How does a binder hold a surface that offers few handles? The target here is a putative repeat protein of the TIGR01451 family from Povalibacter, and the sequence shown may be only one of its domains. The site centers on a loop rich in glycine, serine, alanine and threonine. Such small side chains give little to grip, so much of what the loop offers is its own backbone. Beside it lie strands with a greasy patch and charges of both signs. The binder, a nanobody, has to satisfy all of these at once.

Target sequence: MKSRATSDERRAVSQKGLMAAVTLGLCLSASARAQNCIELTTTAESEQQYVNEQGKKATRLVPLDKPVPGSEVVWTITAKNTCAKAVEHVVIANPVPEHMTYVASSAMGTGTDITYSVDGKEFKAAAALTSTHDGAVQPAKPDEYRAVRWSYAASFAPGSTAFVRYRARVD
Starting binder sequence: QVQLQESGGGLVQPGGSLRLSCAASGSSISSYNMGWYRQAPGKQRELVAAIDDDGNIYYADSVKGRFTISRDNAKNTVYLQMNSLKPEDTAVYYCTAQNLDEGLNYWGQGTQVTVSS

Backbone model:
């Protein structure tokens, strides 16, 4: 059952209110505070190597097929503003799925600032993010990230799409 | 810190073509996801195209098939080839760069594209 939020045009609303879960440890989820007219789509893909028309090695994204430990999955979230008005302060957040590890330097969302979390609750810039090991606080490493958040700095114009992406490796 | 400078804008007739360039300095664009936004008069800035460090590309529906983003890391430059231009493409076009590790996003100053008879 779908629900719509109509209260605050400046915030993204969670897509459909439900996260898809895969029994074998892949969990596709995205959350955003948006009106009902913000459409979220999440896809899982993998990189495929091929030889292009010029005889050169190239890569492309193809639908995910039977990932195994060590497989790298490309998660893409698009948020389309189908509202009649711009939406302010759009934030897209996605947990790194259980049994997967964030691939360093892989988050993309040009036009946004990215923050990360080690606990899925507190988000900070990479330079400010810490974790605790045996009572000692130290800079968090990318393989400790449990969530990625994209903050769309500009107004999110009617008819436009926010496009964000990251990679995670199956444990 | 990366600095971005756009060029190649101008006045062109409908159906014409332009090639925008975004020259980066201060850092190598190999450390960045790159993109183009545009802002039409009286409207908000909107995503046009993006290209990650591996060369994977995204286009907005309104430009798909007409615009091509590319990057040349050796020249530290990102391009937007704009074909079959329409009056609706009239806007200031901004280059943007997002650092791969830090996640911080930087903007160029913009270049004006005007499509008019």
């Amino acid at each position: 059952m779908k629900s719509r939020a109509t209260s605050d045009e400046r915030r993204a609303v969670s897509q459909k209110g439900l996260m898809a879960a895969v029994t074998l440890g892949l969990c596709l989820s995205a959350s955003a505070r948006a009106q009902n007219c913000i459409e979220l789509t999440t896809t899982a893909e993998s990189e495929q190597q091929y030889v292009n028309e010029q005889g050169k090695k190239a890569t492309r994204l193809v639908p995910l097929d039977k990932p195994v430990p060590g497989s790298e999955v490309v998660w893409t979230i698009t948020a389309k503003n189908t509202c009649a008005k711009a939406v302010e302060h759009v934030v897209i957040a996605n947990p790194v799925p259980e049994h997967m590890t964030y691939v360093a330097s892989s988050a993309m969302g040009t036009g946004t600032d990215i923050t990360y979390s080690v606990d899925g609750k507190e988000f900070k810039a990479a330079a400010a993010l810490t974790s605790t090991h045996d009572g000692a606080v130290q800079p968090a490493k990318p393989d400790e990230y449990r969530a990625v958040r994209w903050s769309y700095a500009a107004s999110f114009a009617p008819g436009s799409t926010a496009f964000v992406r990251y990679r995670a490796r199956v444990d | 810190q990366v600095q971005l400078q756009e060029s190649g804008g101008g006045l062109v007739q409908p159906g014409g073509s332009l090639r925008l360039s975004c020259a980066a300095s201060g850092s190598s664009i190999s450390s960045y996801n790159m993109g183009w936004y545009r802002q039409a008069p009286g409207k908000q800035r909107e995503l046009v195209a993006a290209i990650d460090d591996d060369g994977n590309i995204y286009y907005a529906d309104s430009v798909k098939g007409r615009f091509t983003i590319s990057r040349d890391n050796a020249k530290n430059t990102v391009y937007l080839q704009m074909n079959s231009l329409k009056p609706e493409d009239t806007a200031v076009y901004y280059c943007t760069a997002q650092n791969l590790d830090e996640g911080l996003n930087y903007w160029g100053q913009g270049t004006q594209v005007t499509v008019s008879s």

Every structure and every verdict below is computed, not measured at the bench. Residues are numbered sequentially along each chain, not by an antibody scheme.

In the starting model, the binder's CDR3 runs along the target's loop, where Gln98 and Asn105 hydrogen-bond to backbone. CDR1 and CDR2 reach Met108 and the strands. This design is the first baseline.

Problem: Asn33 in CDR1 hydrogen-bonds to the backbone of the target's Ala107 and packs against Met108. Ile51 in CDR2 only grazes Met108. Would N33S together with I51M strengthen how the binder grips the target?

Solution: No, the pair is predicted to weaken the grip, so the baseline stays. Ser33 still packs on Met108 but now hydrogen-bonds to Thr110 instead of the Ala107 backbone, and Met51 has no steady contact. Serine's shorter side chain may be why the Ala107 bond goes, though the two mutations can't be separated.

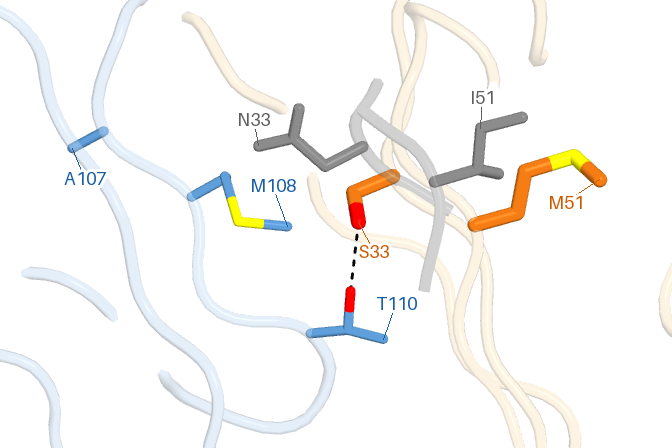
N33S and I51M, with the old side chains in gray, the new ones in orange and the target's Ala107, Met108 and Thr110 in blue. Only one of the repeated predictions is pictured each time, with dashes for its possible hydrogen bonds; the text counts only contacts that most of the models share.

Problem: Tyr58, at the end of CDR2, lays its ring against the target's Thr161 and Phe163. Can you tell me, please, whether binding gets worse or better with the Y58D variant?

Solution: Much worse, most likely, and the mutation is dropped. The model finds no trustworthy placement for the variant, so there are no new contacts to read. Losing the aromatic ring is a plausible cost, but the contacts don't settle it.

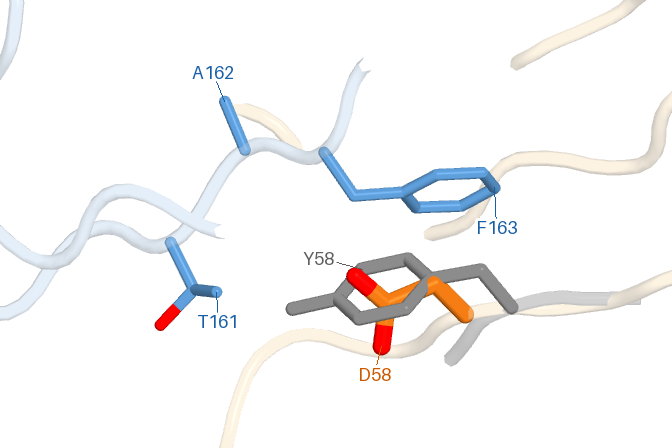
Y58D, with the target's Thr161, Ala162 and Phe163.

Problem: Asp54 in CDR2 forms a salt bridge with the target's Arg167 but also sits near Glu47, a like charge. Leu100 in CDR3 packs on Ser105. Is the effect of D54S plus L100E on predicted affinity positive, negative, or null?

Solution: Negative, by prediction, and the baseline is unchanged. Glu100 looks busy: it hydrogen-bonds to Tyr102, Tyr116 and the backbone of Ser105 and Ser106. But Ser54 touches nothing steadily, and Asp101 loses its hydrogen bond to Ser105. The gains may simply not cover the losses, and the pair hides which mutation costs more.

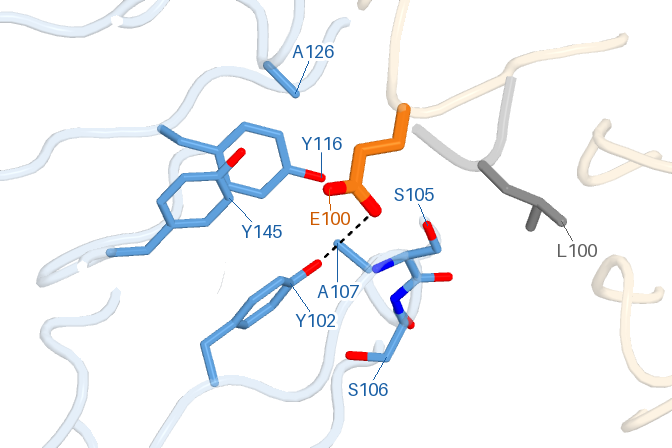
L100E, with the target's Tyr102, Ser105, Ser106, Ala107, Tyr116, Ala126 and Tyr145.

Problem: Asp53 sits in CDR2 with no steady contact to the target. Assuming the D53T variant were built, would it beat the baseline at binding?

Solution: Probably not; it is predicted to fall far short, and it is set aside. Thr53 makes no steady contact either, so the interface doesn't explain the drop. A residue can matter without touching the target, perhaps through the shape of its own loop.

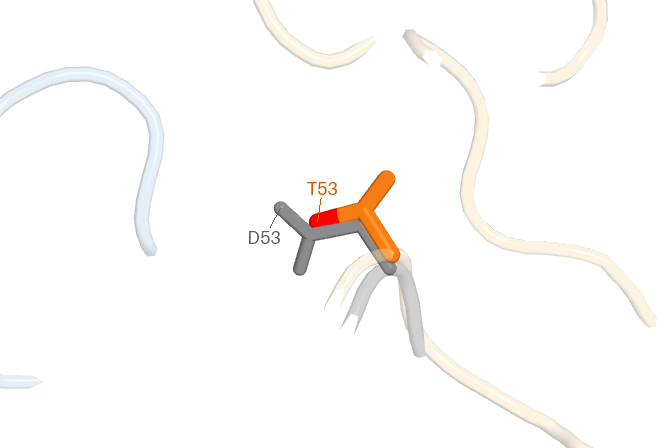
D53T, with no target residue close enough to be drawn.

Problem: Imagine a version of this binder that differs from the baseline only by I29L and L100S. Ile29, in CDR1, has no steady contact, while Leu100 packs on the target's Ser105. How would its affinity compare?

Solution: Higher predicted affinity than the reference, so both mutations join the baseline. The side chain of Ser100 hydrogen-bonds to the backbone of Ser105, its own backbone bonds to Tyr116, and it packs on Ser105 and Ala107. A small polar group plausibly suits this polar stretch better than leucine. Leu29 still touches nothing, but its share of the gain is untested.

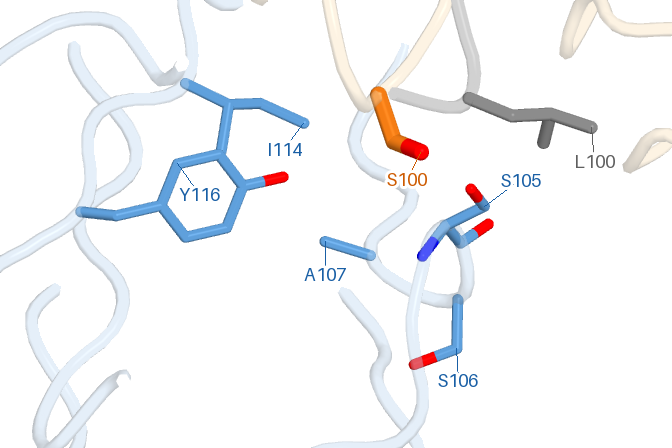
L100S, with the target's Ser105, Ser106, Ala107, Ile114 and Tyr116.

Problem: Leu104, late in CDR3, just brushes the target's Asp113. Would L104S strengthen the grip?

Solution: No, it is expected to weaken it, and the baseline holds. Ser104 brushes Asp113 just as lightly, but nearby Ser100 loses its hydrogen bonds to Ser105 and Tyr116. Leucine's bulk may help hold CDR3 in shape, which would make its value indirect.

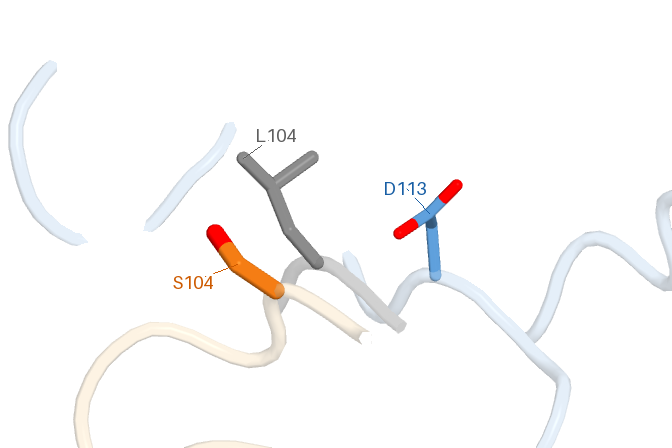
L104S, with the target's Asp113.

Problem: Tyr58 now packs on Phe163 alone, and Gly103 in CDR3 pairs backbone to backbone with the target's Ile114. Can you tell me, please, whether binding gets worse or better with Y58W plus G103F?

Solution: Much worse, most likely, and neither mutation is kept. The model can't place this variant with confidence. A large ring at 103 may crowd a spot where glycine sits close to the target, but tryptophan at 58 could share the blame.

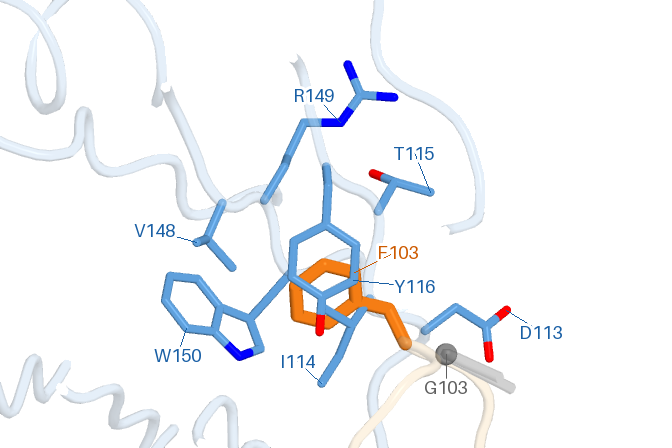
G103F, laid onto the earlier design's pose, with the target's Asp113, Ile114, Thr115, Tyr116, Val148, Arg149 and Trp150.

Problem: Gly35, at the end of CDR1, barely meets the target's Thr110. Asp101 in CDR3 hydrogen-bonds to Ser105 and packs on it. Is the effect of G35A plus D101I on predicted affinity positive, negative, or null?

Solution: Strongly negative, by prediction; the baseline stays. Ala35 gains packing on Thr110, but Ile101 only skims Ser105 and Ala126, and Gly103 loses its pairing with Ile114. Isoleucine's side chain can't hydrogen-bond, which likely accounts for part of the loss.

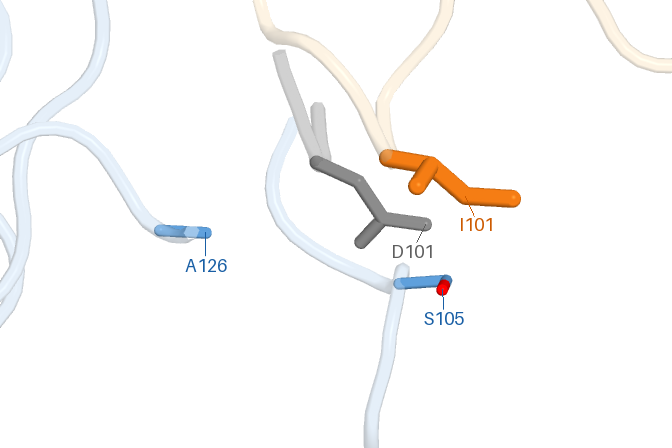
D101I, with the target's Ser105 and Ala126.

Problem: The same two positions can be changed another way, to G35M and D101R, which puts a long side chain at 35 and reverses the charge at 101. Assuming this variant were built, would it beat the baseline?

Solution: Probably not; it is predicted to fall far short, and it goes no further. No reliable pose emerges. Arginine's size and charge may not fit where Asp101 met Ser105, though methionine at 35 is an equally open suspect.

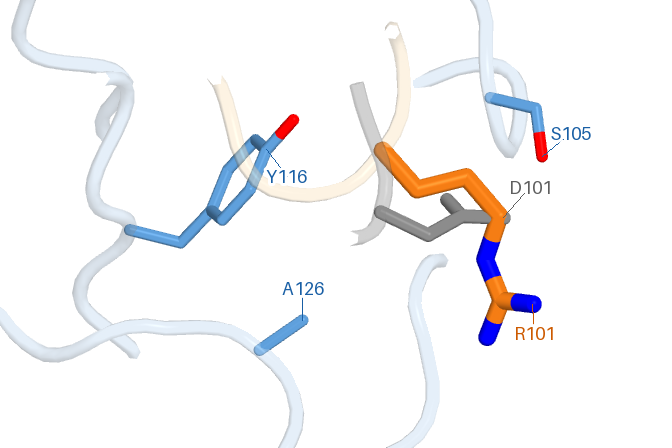
D101R, laid onto the earlier design's pose, with the target's Ser105, Tyr116 and Ala126.

Problem: Imagine a version that differs from the baseline only by L104D, which puts a negative charge where Leu104 brushes the target's Asp113. How would its affinity compare?

Solution: Lower predicted affinity than the reference, so leucine remains. Asp104 sits close to Asp113, and Asn105 next door loses its backbone hydrogen bond to that same residue. Repulsion between like charges is the likely reason.

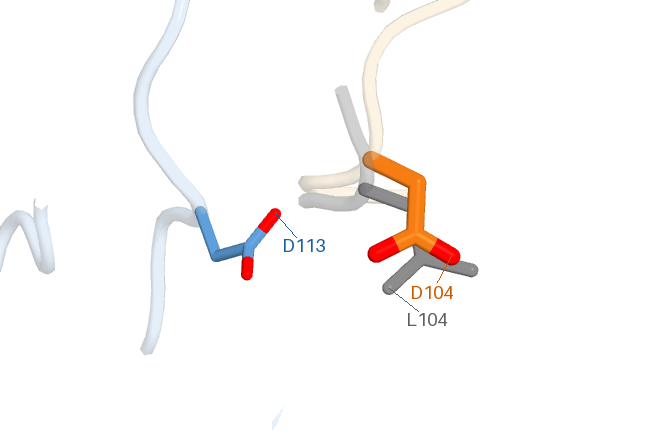
L104D, with the target's Asp113.

Problem: Gly103 pairs with the backbone of Ile114, and Leu104 grazes Asp113. Would G103N together with L104S strengthen the grip?

Solution: No, the pair is predicted to weaken it, and the baseline is untouched. Asn103 packs on Ala125, but the pairing with Ile114 is gone, as is the backbone bond from Asn105 to Asp113. Losing this backbone pairing probably hurts, but L104S was already unfavorable alone, so the cost of Asn103 itself is unclear.

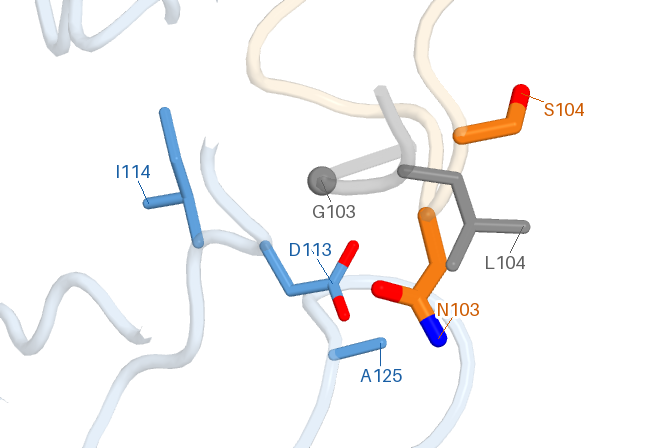
G103N and L104S, with the target's Asp113, Ile114 and Ala125.

Problem: Tyr58 rests on Phe163, and Gly103 pairs with Ile114. Can you tell me, please, whether binding gets worse or better with Y58S plus G103R?

Solution: Much worse, most likely, and both are discarded. Again there is no dependable pose. Serine gives up the ring while arginine adds bulk and charge at a tight spot; either could be responsible.

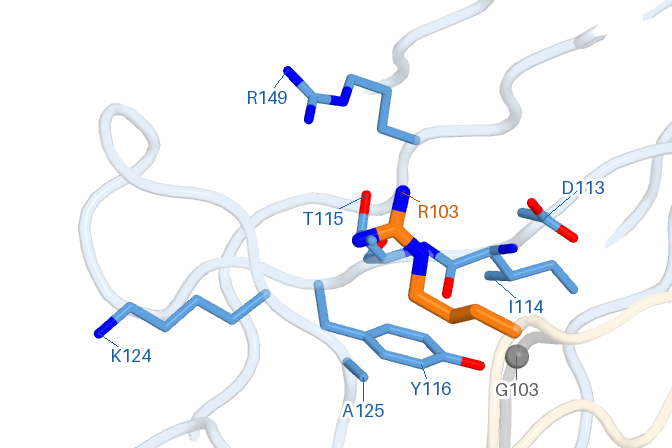
G103R, laid onto the earlier design's pose, with the target's Asp113, Ile114, Thr115, Tyr116, Lys124, Ala125 and Arg149.

Problem: In the current baseline, Asp54 of CDR2 has drifted to a faint touch on the target's Arg167. Is the effect of D54Y on predicted affinity positive, negative, or null?

Solution: Positive, by prediction, and Tyr54 enters the baseline. It packs on both Ser106 and Arg167. A broad aromatic ring offers far more contact surface than a short acid, and as the only change here, it earns the credit.

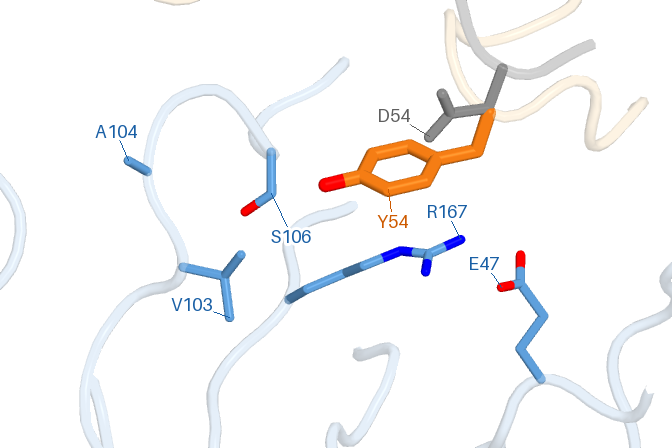
D54Y, with the target's Glu47, Val103, Ala104, Ser106 and Arg167.

Problem: Ser100 and Asn105 in CDR3 both hydrogen-bond to the loop's backbone through their side chains, at Ser105 and Gly111. Assuming a variant with S100A and N105L were built, would it beat the baseline?

Solution: Probably not; it is predicted to fall far short, and the baseline stands. Ala100 keeps its packing and its backbone bond to Tyr116, and Leu105 still packs on Gly111. Both side-chain hydrogen bonds vanish, though, since neither replacement can form them. That is the likeliest cause, shared between the two.

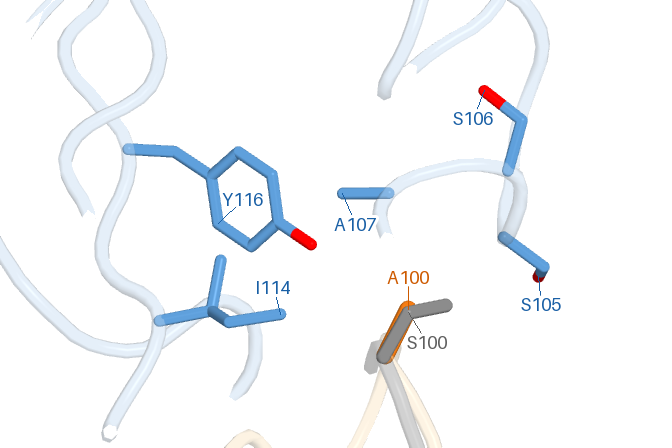
S100A, with the target's Ser105, Ser106, Ala107, Ile114 and Tyr116.

Problem: Imagine a version that differs from the baseline only by I57T and Y58D. Ile57, in CDR2, has no steady contact, and Tyr58 packs on Phe163. How would its affinity compare?

Solution: Higher predicted affinity than the reference, so both mutations are carried forward. Asp58 still packs on Phe163 and adds a salt bridge with Arg165, an attraction of opposite charges that probably helps. Yet Y58D alone fared badly in the starting design. The background has changed since, and Thr57 is new too, so the contacts can't say what made the difference.

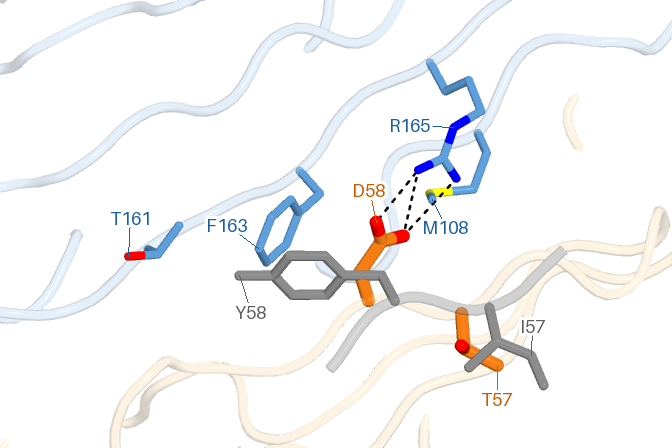
Y58D and I57T, with the target's Met108, Thr161, Phe163 and Arg165.

Problem: Gly35 barely meets Thr110, while Tyr54 packs on Ser106 and Arg167. Would G35E together with Y54R strengthen the grip?

Solution: No, it is predicted to weaken it badly, and Tyr54 stays. The model offers no confident placement. Arg54 would bring a positive charge toward Arg167, a plausible penalty, but Glu35 may be just as harmful.

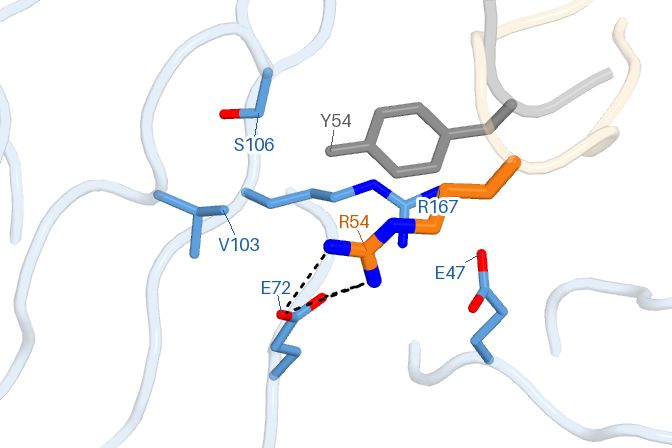
Y54R, with the target's Glu47, Glu72, Val103, Ser106 and Arg167.

Problem: Ser100 hydrogen-bonds to the Ser105 backbone and packs on Ala107, and Gly103 pairs with Ile114. Can you tell me, please, whether binding gets worse or better with S100D plus G103I?

Solution: Much worse, most likely, and the baseline is kept. No trustworthy pose appears. Bulky isoleucine in glycine's place is one likely culprit and the added charge at 100 another; the pair leaves them tangled.

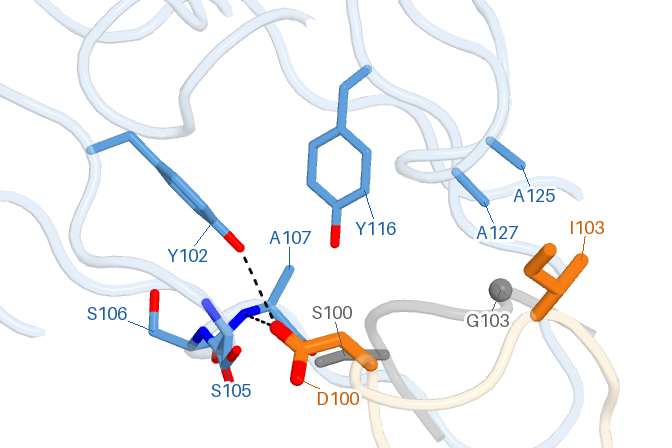
S100D and G103I, with the target's Tyr102, Ser105, Ser106, Ala107, Tyr116, Ala125 and Ala127.

The overall best is therefore the baseline carrying I29L, L100S, D54Y, I57T and Y58D, predicted to bind far better than the starting design.

Final binder sequence: QVQLQESGGGLVQPGGSLRLSCAASGSSLSSYNMGWYRQAPGKQRELVAAIDDYGNTDYADSVKGRFTISRDNAKNTVYLQMNSLKPEDTAVYYCTAQNSDEGLNYWGQGTQVTVSS

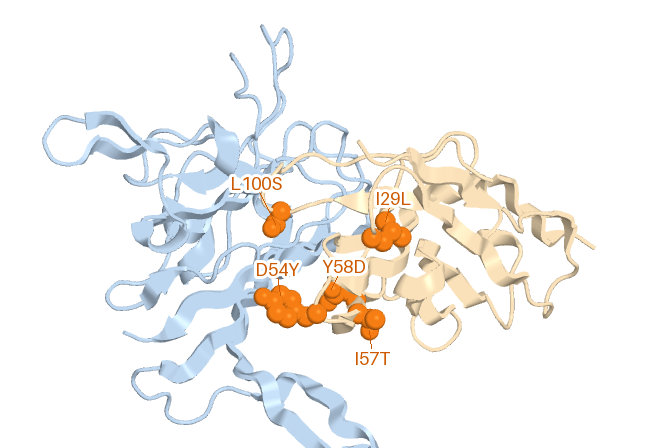
The whole final complex, with the target in pale blue, the binder in pale orange and the side chains that differ from the start as orange spheres.

What does this target want from a binder? The predictions favor a CDR3 that treats the small-residue loop as a backbone to bond with. Gln98 and Asn105 do this through their side chains, as does a small, uncharged, polar Ser100; acidic or purely nonpolar replacements at 100 fared worse, though always alongside another mutation. Gly103 is best left alone: all four replacements lost, again never tested singly. Asp101 appears to earn its place by bonding to Ser105. Leu104 is a clearer case, since serine and aspartate each failed there alone, and a negative charge near Asp113 is worth avoiding.

In CDR2, the predictions favor an aromatic ring at 54 against Ser106 and Arg167, and an acid at 58 facing Arg165, but the latter only in the later background with Thr57. Asp53 should stay despite touching nothing. In CDR1, Asn33 looks worth keeping for its bond to Ala107, and Gly35 is risky to enlarge, though neither was tested alone. The broader lesson is to match small polar groups to exposed backbone, opposite charges to the arginines, and to retest a failed mutation once its surroundings change.